The starting design was a nanobody against a DUF4926 domain-containing protein from an unclassified Okeania.

Target sequence: MPYITSIEQIGLEKGEQIGIVKSSKESIITVLETRFENVPTNIVDAVNQIDNIKSLKQLTKTAVLIDYLESFADLLPHK

Starting nanobody: QVKLEESGGGLVQAGGSLRLSCAASGSTRGILIMGWFRQAPGKEREFVADILTAVDKTYYADSVKGRFTIYRDNYKNTVYLQMNSLKPEDTAVYYCNADKVNVDYDYWGQGTQVTVSS

Co-folded model of the target and the binder:
Amino acid sequence: MPYITSIEQIGLEKGEQIGIVKSSKESIITVLETRFENVPTNIVDAVNQIDNIKSLKQLTKTAVLIDYLESFADLLPHK
Amino acid sequence: QVKLEESGGGLVQAGGSLRLSCAASGSTRGILIMGWFRQAPGKEREFVADILTAVDKTYYADSVKGRFTIYRDNYKNTVYLQMNSLKPEDTAVYYCNADKVNVDYDYWGQGTQVTVSS
């Protein structure tokens, strides 16, 4: 009988999470560029450093709704 | 670290009102969401309301829509839950919750008891 080990299941789940993270970052940047035309590279770089799927989901909603790019940038980690 | 401190719970008659407060302190930069969950005895913790901090967009559980209002004090990182037309089924411990950018866990308060008597 086929059986998925705990290690194999962890590997499958991690691969899905990596894909969601990449897609979420791309969506955030696309939304910001569409709404604000010119998104500074420091903001793009900061978005790309975020790995937490829950944060990226909420940042996607924020990117759609926020009035000013600076207000979005204030949520991100600074260098 | 973020610390969340709830207040405003108590005993109230059905039909009455209460206002809960949750003050966030510590490293509060990057908080994306603040909100409220509740847990009645023997039940799982359930979502009540939250607010997306940068844009003040609010979301409510169906069971509280039209009766509860969540709002925020921008300068104090404090979230309020105005609870009107309270019912006995609203009896629970109410927990403040915060989600901070790029943190893998949520922040939780210790909870405040709300008891609604018939």

All three binding loops met the target's C-terminal region. CDR1 lay against target Gln58, Leu59 and Leu75 and reached His78, while CDR2 touched Lys61, Leu65, Ile66 and Leu75. CDR3 met the target's Ile50–Asn52 loop, Lys54 and Ser55. Numbering runs sequentially along each chain, without an antibody scheme.

Every structure and outcome here came from computer prediction, not laboratory measurement. Each mutant was compared with the baseline, the best design up to that point.

## Val101 to leucine

Given leucine in place of Val101, the binder was predicted to bind about the same. This CDR3 side chain extended its reach from target Ile50 to Leu59 and Leu76. Losses elsewhere, including binder Asn102's hydrogen bond to the target's Asp51 backbone, may have cancelled the gain. Valine stayed.

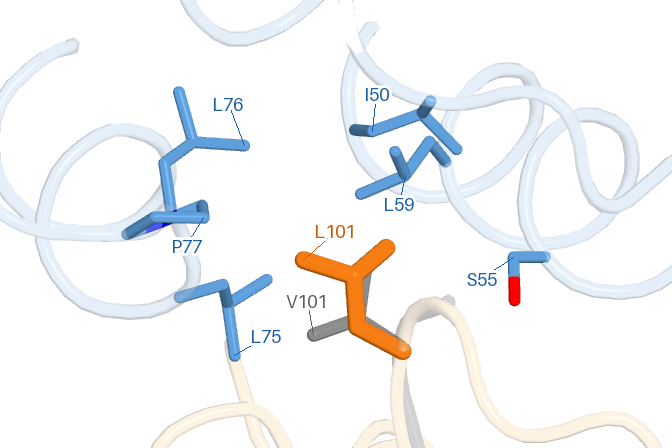
Leucine in place of Val101 near target Ile50, Leu59 and Leu76, with the old side chain gray, the new orange and target residues blue. Throughout, dashed lines are the polar contacts of just the one model drawn; the discussion ignores those that don't recur across predictions.

## Val101 to phenylalanine

With phenylalanine in place of Val101, modelled binding moved downward. The complex could not be placed reliably, leaving no contacts to interpret. Perhaps this hydrophobic patch accommodated leucine but not a rigid ring.

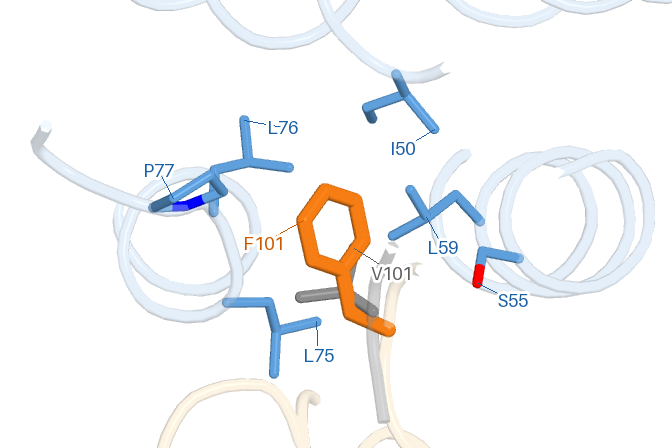
Phenylalanine in place of Val101 near target Ile50, Leu59 and Leu76.

## Asp104 to glutamine

With glutamine in place of Asp104, the binder was expected to hold the target more tightly. This CDR3 residue kept its hydrogen bond to target Asn52 and now also rested against it. Greater reach and the removal of a negative charge near target Asp51 plausibly helped. This mutant became the baseline.

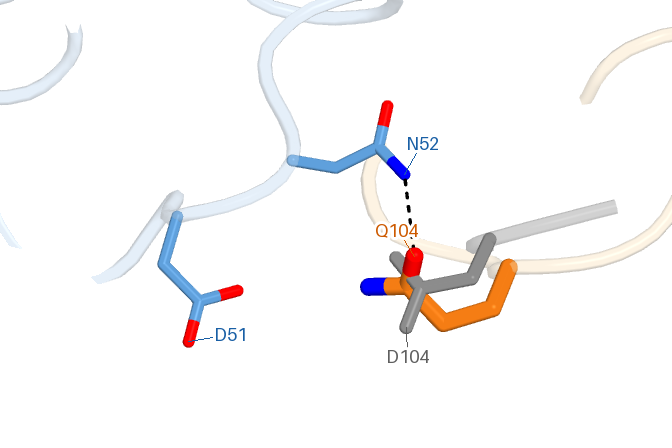
Glutamine in place of Asp104 beside target Asp51 and Asn52.

## Asn102 to serine

For serine in place of Asn102, predicted affinity declined. In CDR3, asparagine had touched target Ile50 and hydrogen-bonded to the backbone of Asp51 and Asn52. Serine, probably too short, kept only the bond from its own backbone to target Ser55.

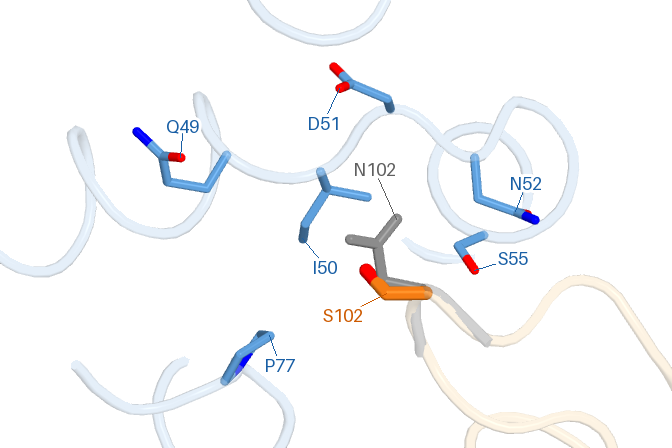
Serine in place of Asn102 near target Ile50, Asp51, Asn52 and Ser55.

## Leu32 to alanine

Given alanine in place of Leu32, the binder was predicted to bind worse. This CDR1 leucine had nestled among target Ser55, Gln58, Leu59 and Leu75, whereas alanine only grazed Leu75, probably leaving a gap. Binder Asp99 also lost a salt bridge to target Lys54.

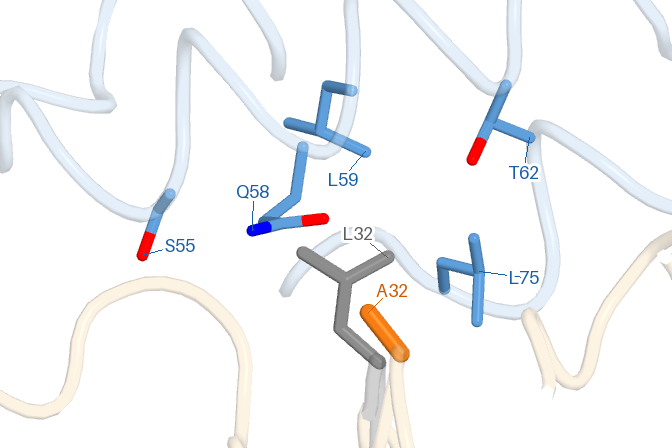
Alanine in place of Leu32 among target Ser55, Gln58, Leu59 and Leu75.

## Asn102 to tryptophan

With tryptophan in place of Asn102, computed binding fell. The ring lay against target Leu76 and Pro77, abandoning asparagine's contacts, and binder Gln104 lost its bond to target Asn52. Both a smaller and a larger residue had now fared worse, suggesting that the amide's fit to the target loop mattered.

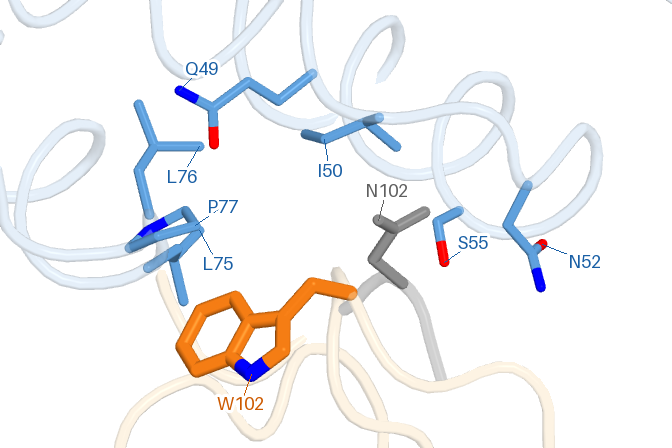
Tryptophan in place of Asn102 near target Asn52, Leu76 and Pro77.

## Ile31 to lysine

With lysine in place of Ile31, the binder was expected to bind far less tightly, and no dependable arrangement of the complex emerged. Isoleucine had only brushed target Leu75, so contacts did not explain the drop. It may have supported CDR1's shape in a way a charged residue could not.

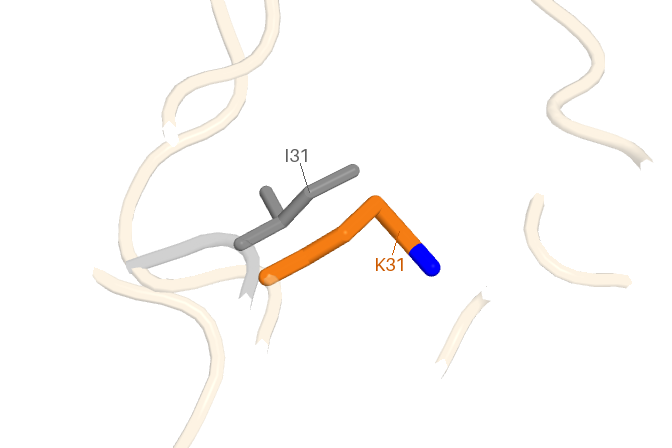
Lysine in place of Ile31, with no target residue close enough to draw.

## Ile33 to valine

For valine in place of Ile33, predicted affinity improved greatly. Both CDR1 side chains rested on target Gln58, and binder Asp99 even lost its salt bridge to target Lys54, so contacts left the gain unexplained. One less carbon may have eased crowding. The mutation joined Gln104 in the baseline.

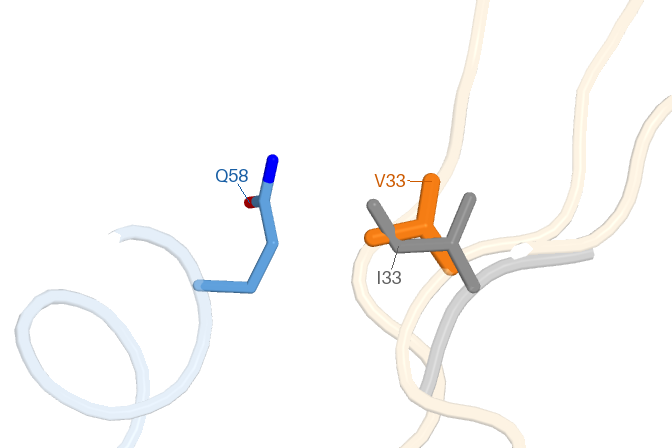
Valine in place of Ile33 beside target Gln58.

## Asp106 to glutamate

Given glutamate in place of Asp106, the binder was predicted to bind much as before. Either acid at this CDR3 position formed a salt bridge with target Lys54, so length seemed unimportant. Binder Asp99 regained its bridge to that lysine without evident benefit. Aspartate stayed.

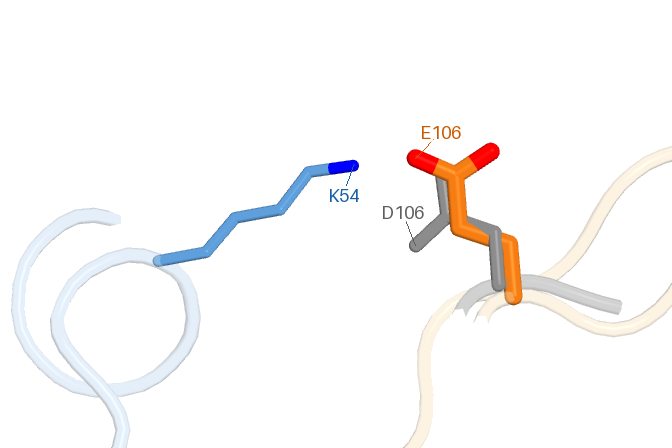
Glutamate in place of Asp106 beside target Lys54.

## Asp106 to serine

With serine in place of Asp106, modelled binding moved downward. The short, neutral side chain lost the salt bridge and scarcely reached target Lys54. Binder Asp99 gained bonds to target Lys54 and Gln58, yet apparently could not substitute for a charge at 106.

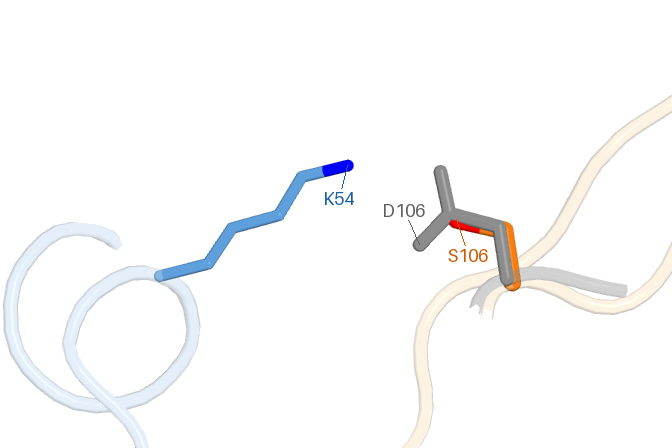
Serine in place of Asp106 near target Lys54.

## Gly30 to tryptophan

With tryptophan in place of Gly30, the binder was expected to grip less firmly. Glycine in CDR1 had hardly met target Leu75, while tryptophan covered Leu75, Leu76 and Pro77. However, binder Arg29 lost hold of target His78, suggesting that the added bulk disturbed the loop.

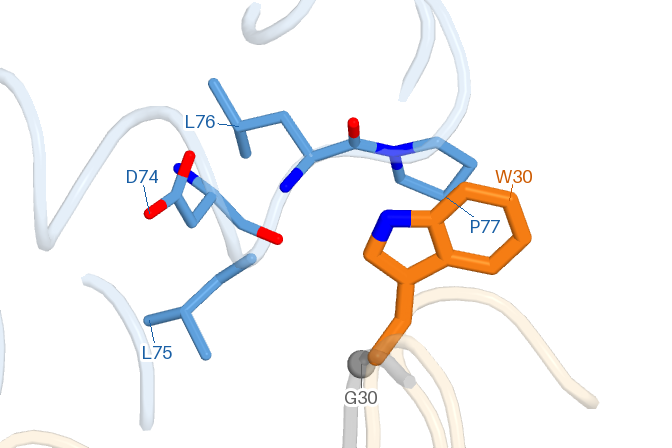
Tryptophan in place of Gly30 near target Leu75, Leu76 and Pro77.

## Asp99 to glutamate

For glutamate in place of Asp99, predicted affinity improved. In the baseline, this CDR3 aspartate had merely leaned on target Lys54. Glutamate added a salt bridge to it and a hydrogen bond to target Gln58, probably because its extra methylene brought both within comfortable reach. The mutation joined Val33 and Gln104 in the baseline.

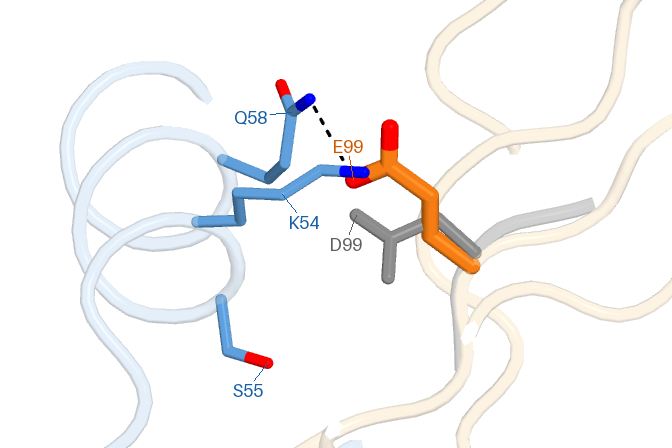
Glutamate in place of Asp99 near target Lys54 and Gln58.

## Gln104 to tyrosine

Given tyrosine in place of Gln104, the binder was predicted to bind about equally well. Glutamine had hydrogen-bonded to target Asp51 and Asn52, whereas tyrosine bonded to Asp51, including its backbone, and lay against both. Either neutral hydrogen-bond donor seemed to suit this site. Glutamine stayed.

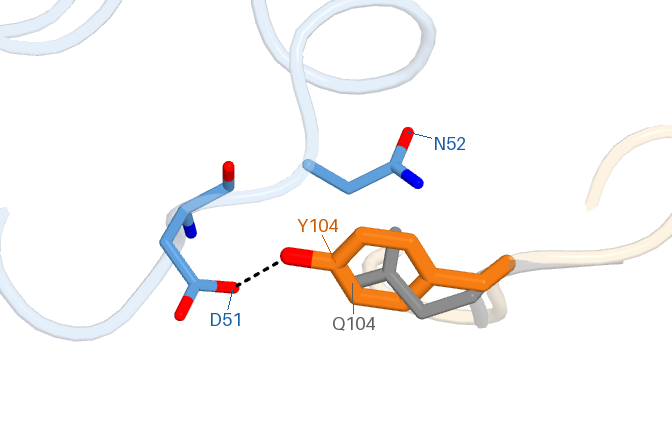
Tyrosine in place of Gln104 beside target Asp51 and Asn52.

## Leu52 to phenylalanine

With phenylalanine in place of Leu52, computed binding dropped. Both CDR2 side chains lay against target Gln58 and Lys61, so the contacts offered no explanation. A flat ring may have fitted this helix surface less well.

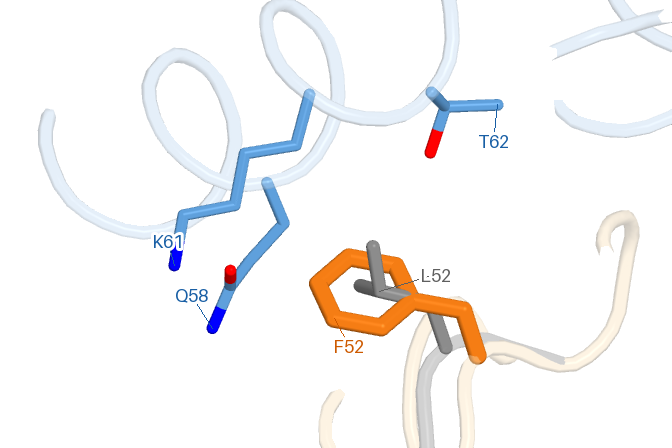
Phenylalanine in place of Leu52 beside target Gln58 and Lys61.

## Val55 to leucine

With leucine in place of Val55, the binder was expected to bind far more weakly. This CDR2 residue still touched target Leu65 and Ile66, but binder Leu52 and Glu99 lost target Gln58, and binder Lys57 lost target Leu65. The longer side chain may have propped the surfaces apart.

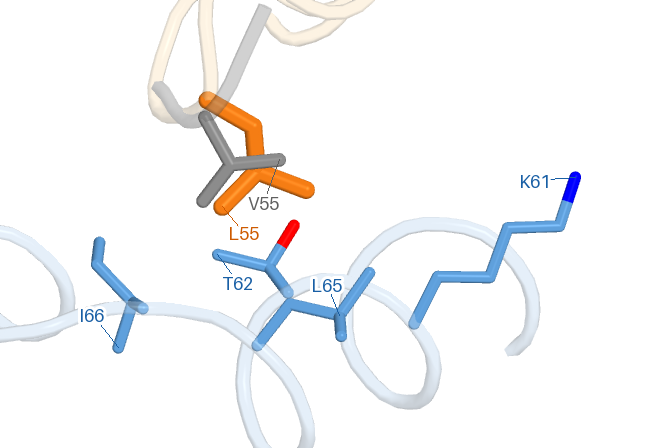
Leucine in place of Val55 beside target Leu65 and Ile66.

## Arg29 to lysine

For lysine in place of Arg29, predicted affinity held roughly steady. In CDR1, arginine had hydrogen-bonded to target His78 and the backbone of Asp74 and Leu76, while lysine only skimmed Asp74. Those bonds apparently contributed little, as can happen where water competes for polar groups. Arginine stayed.

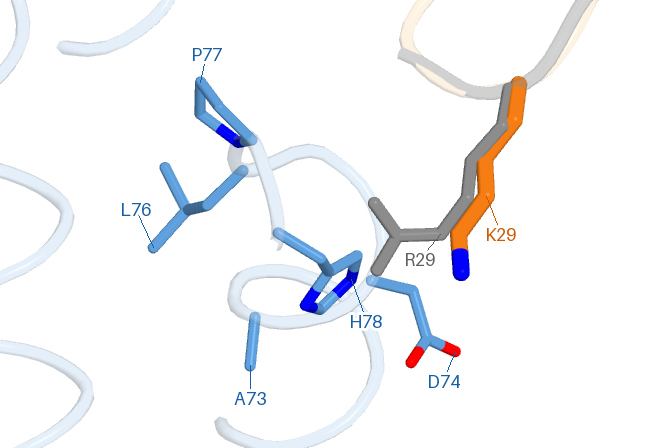
Lysine in place of Arg29 near target Asp74, Leu76 and His78.

## Gly30 to glutamine

Given glutamine in place of Gly30, the binder was predicted to bind worse. Glutamine touched target Leu75 and hydrogen-bonded to His78, while binder Arg29 lost its bonds to the target backbone. Since those had appeared dispensable, a likelier reason for both Gly30 results was that CDR1 needed glycine's small size or backbone freedom.

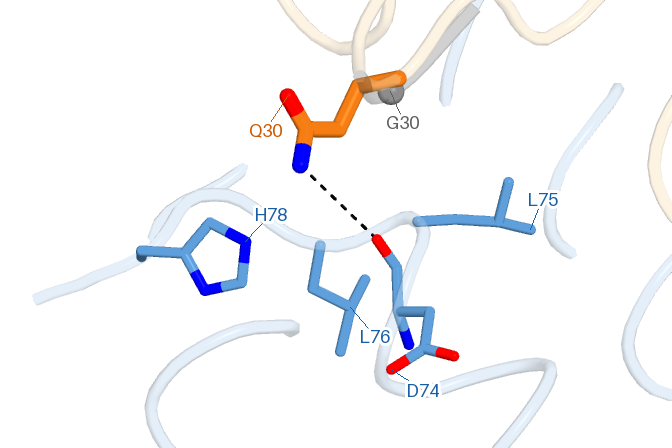
Glutamine in place of Gly30 near target Leu75 and His78.

## What the target wants

The best design carried valine in place of Ile33, glutamate in place of Asp99 and glutamine in place of Asp104. It was predicted to bind far better than the start, with a confidently modelled interface.

Final nanobody: QVKLEESGGGLVQAGGSLRLSCAASGSTRGILVMGWFRQAPGKEREFVADILTAVDKTYYADSVKGRFTIYRDNYKNTVYLQMNSLKPEDTAVYYCNAEKVNVQYDYWGQGTQVTVSS

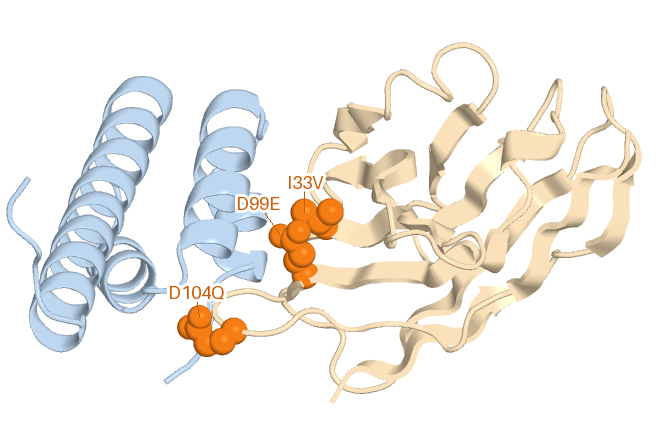
The final complex, with the target pale blue, the binder pale orange and side chains that differ from the start as orange spheres.

On the target's helices, the predictions favored closely sized aliphatic side chains. Binder Leu32 filled the space by target Leu59 and Leu75, binder Val33 and Leu52 met target Gln58, and binder Val55 met target Leu65 and Ile66. Valine or leucine suited binder position 101, against target Ile50.

In CDR3, they favored two acids facing target Lys54: glutamate at 99 and either aspartate or glutamate at 106. The target's Asp51–Asn52 segment was best served by asparagine at 102 and a neutral donor, glutamine or tyrosine, at 104.

The predictions argued against shrinking binder Leu32, enlarging Val55, placing phenylalanine at 52 or 101, removing the charge at 106, or replacing Asn102. They also favored keeping Gly30 and Ile31, although both scarcely touched the target. Fit and loop shape appeared to matter more than added contact.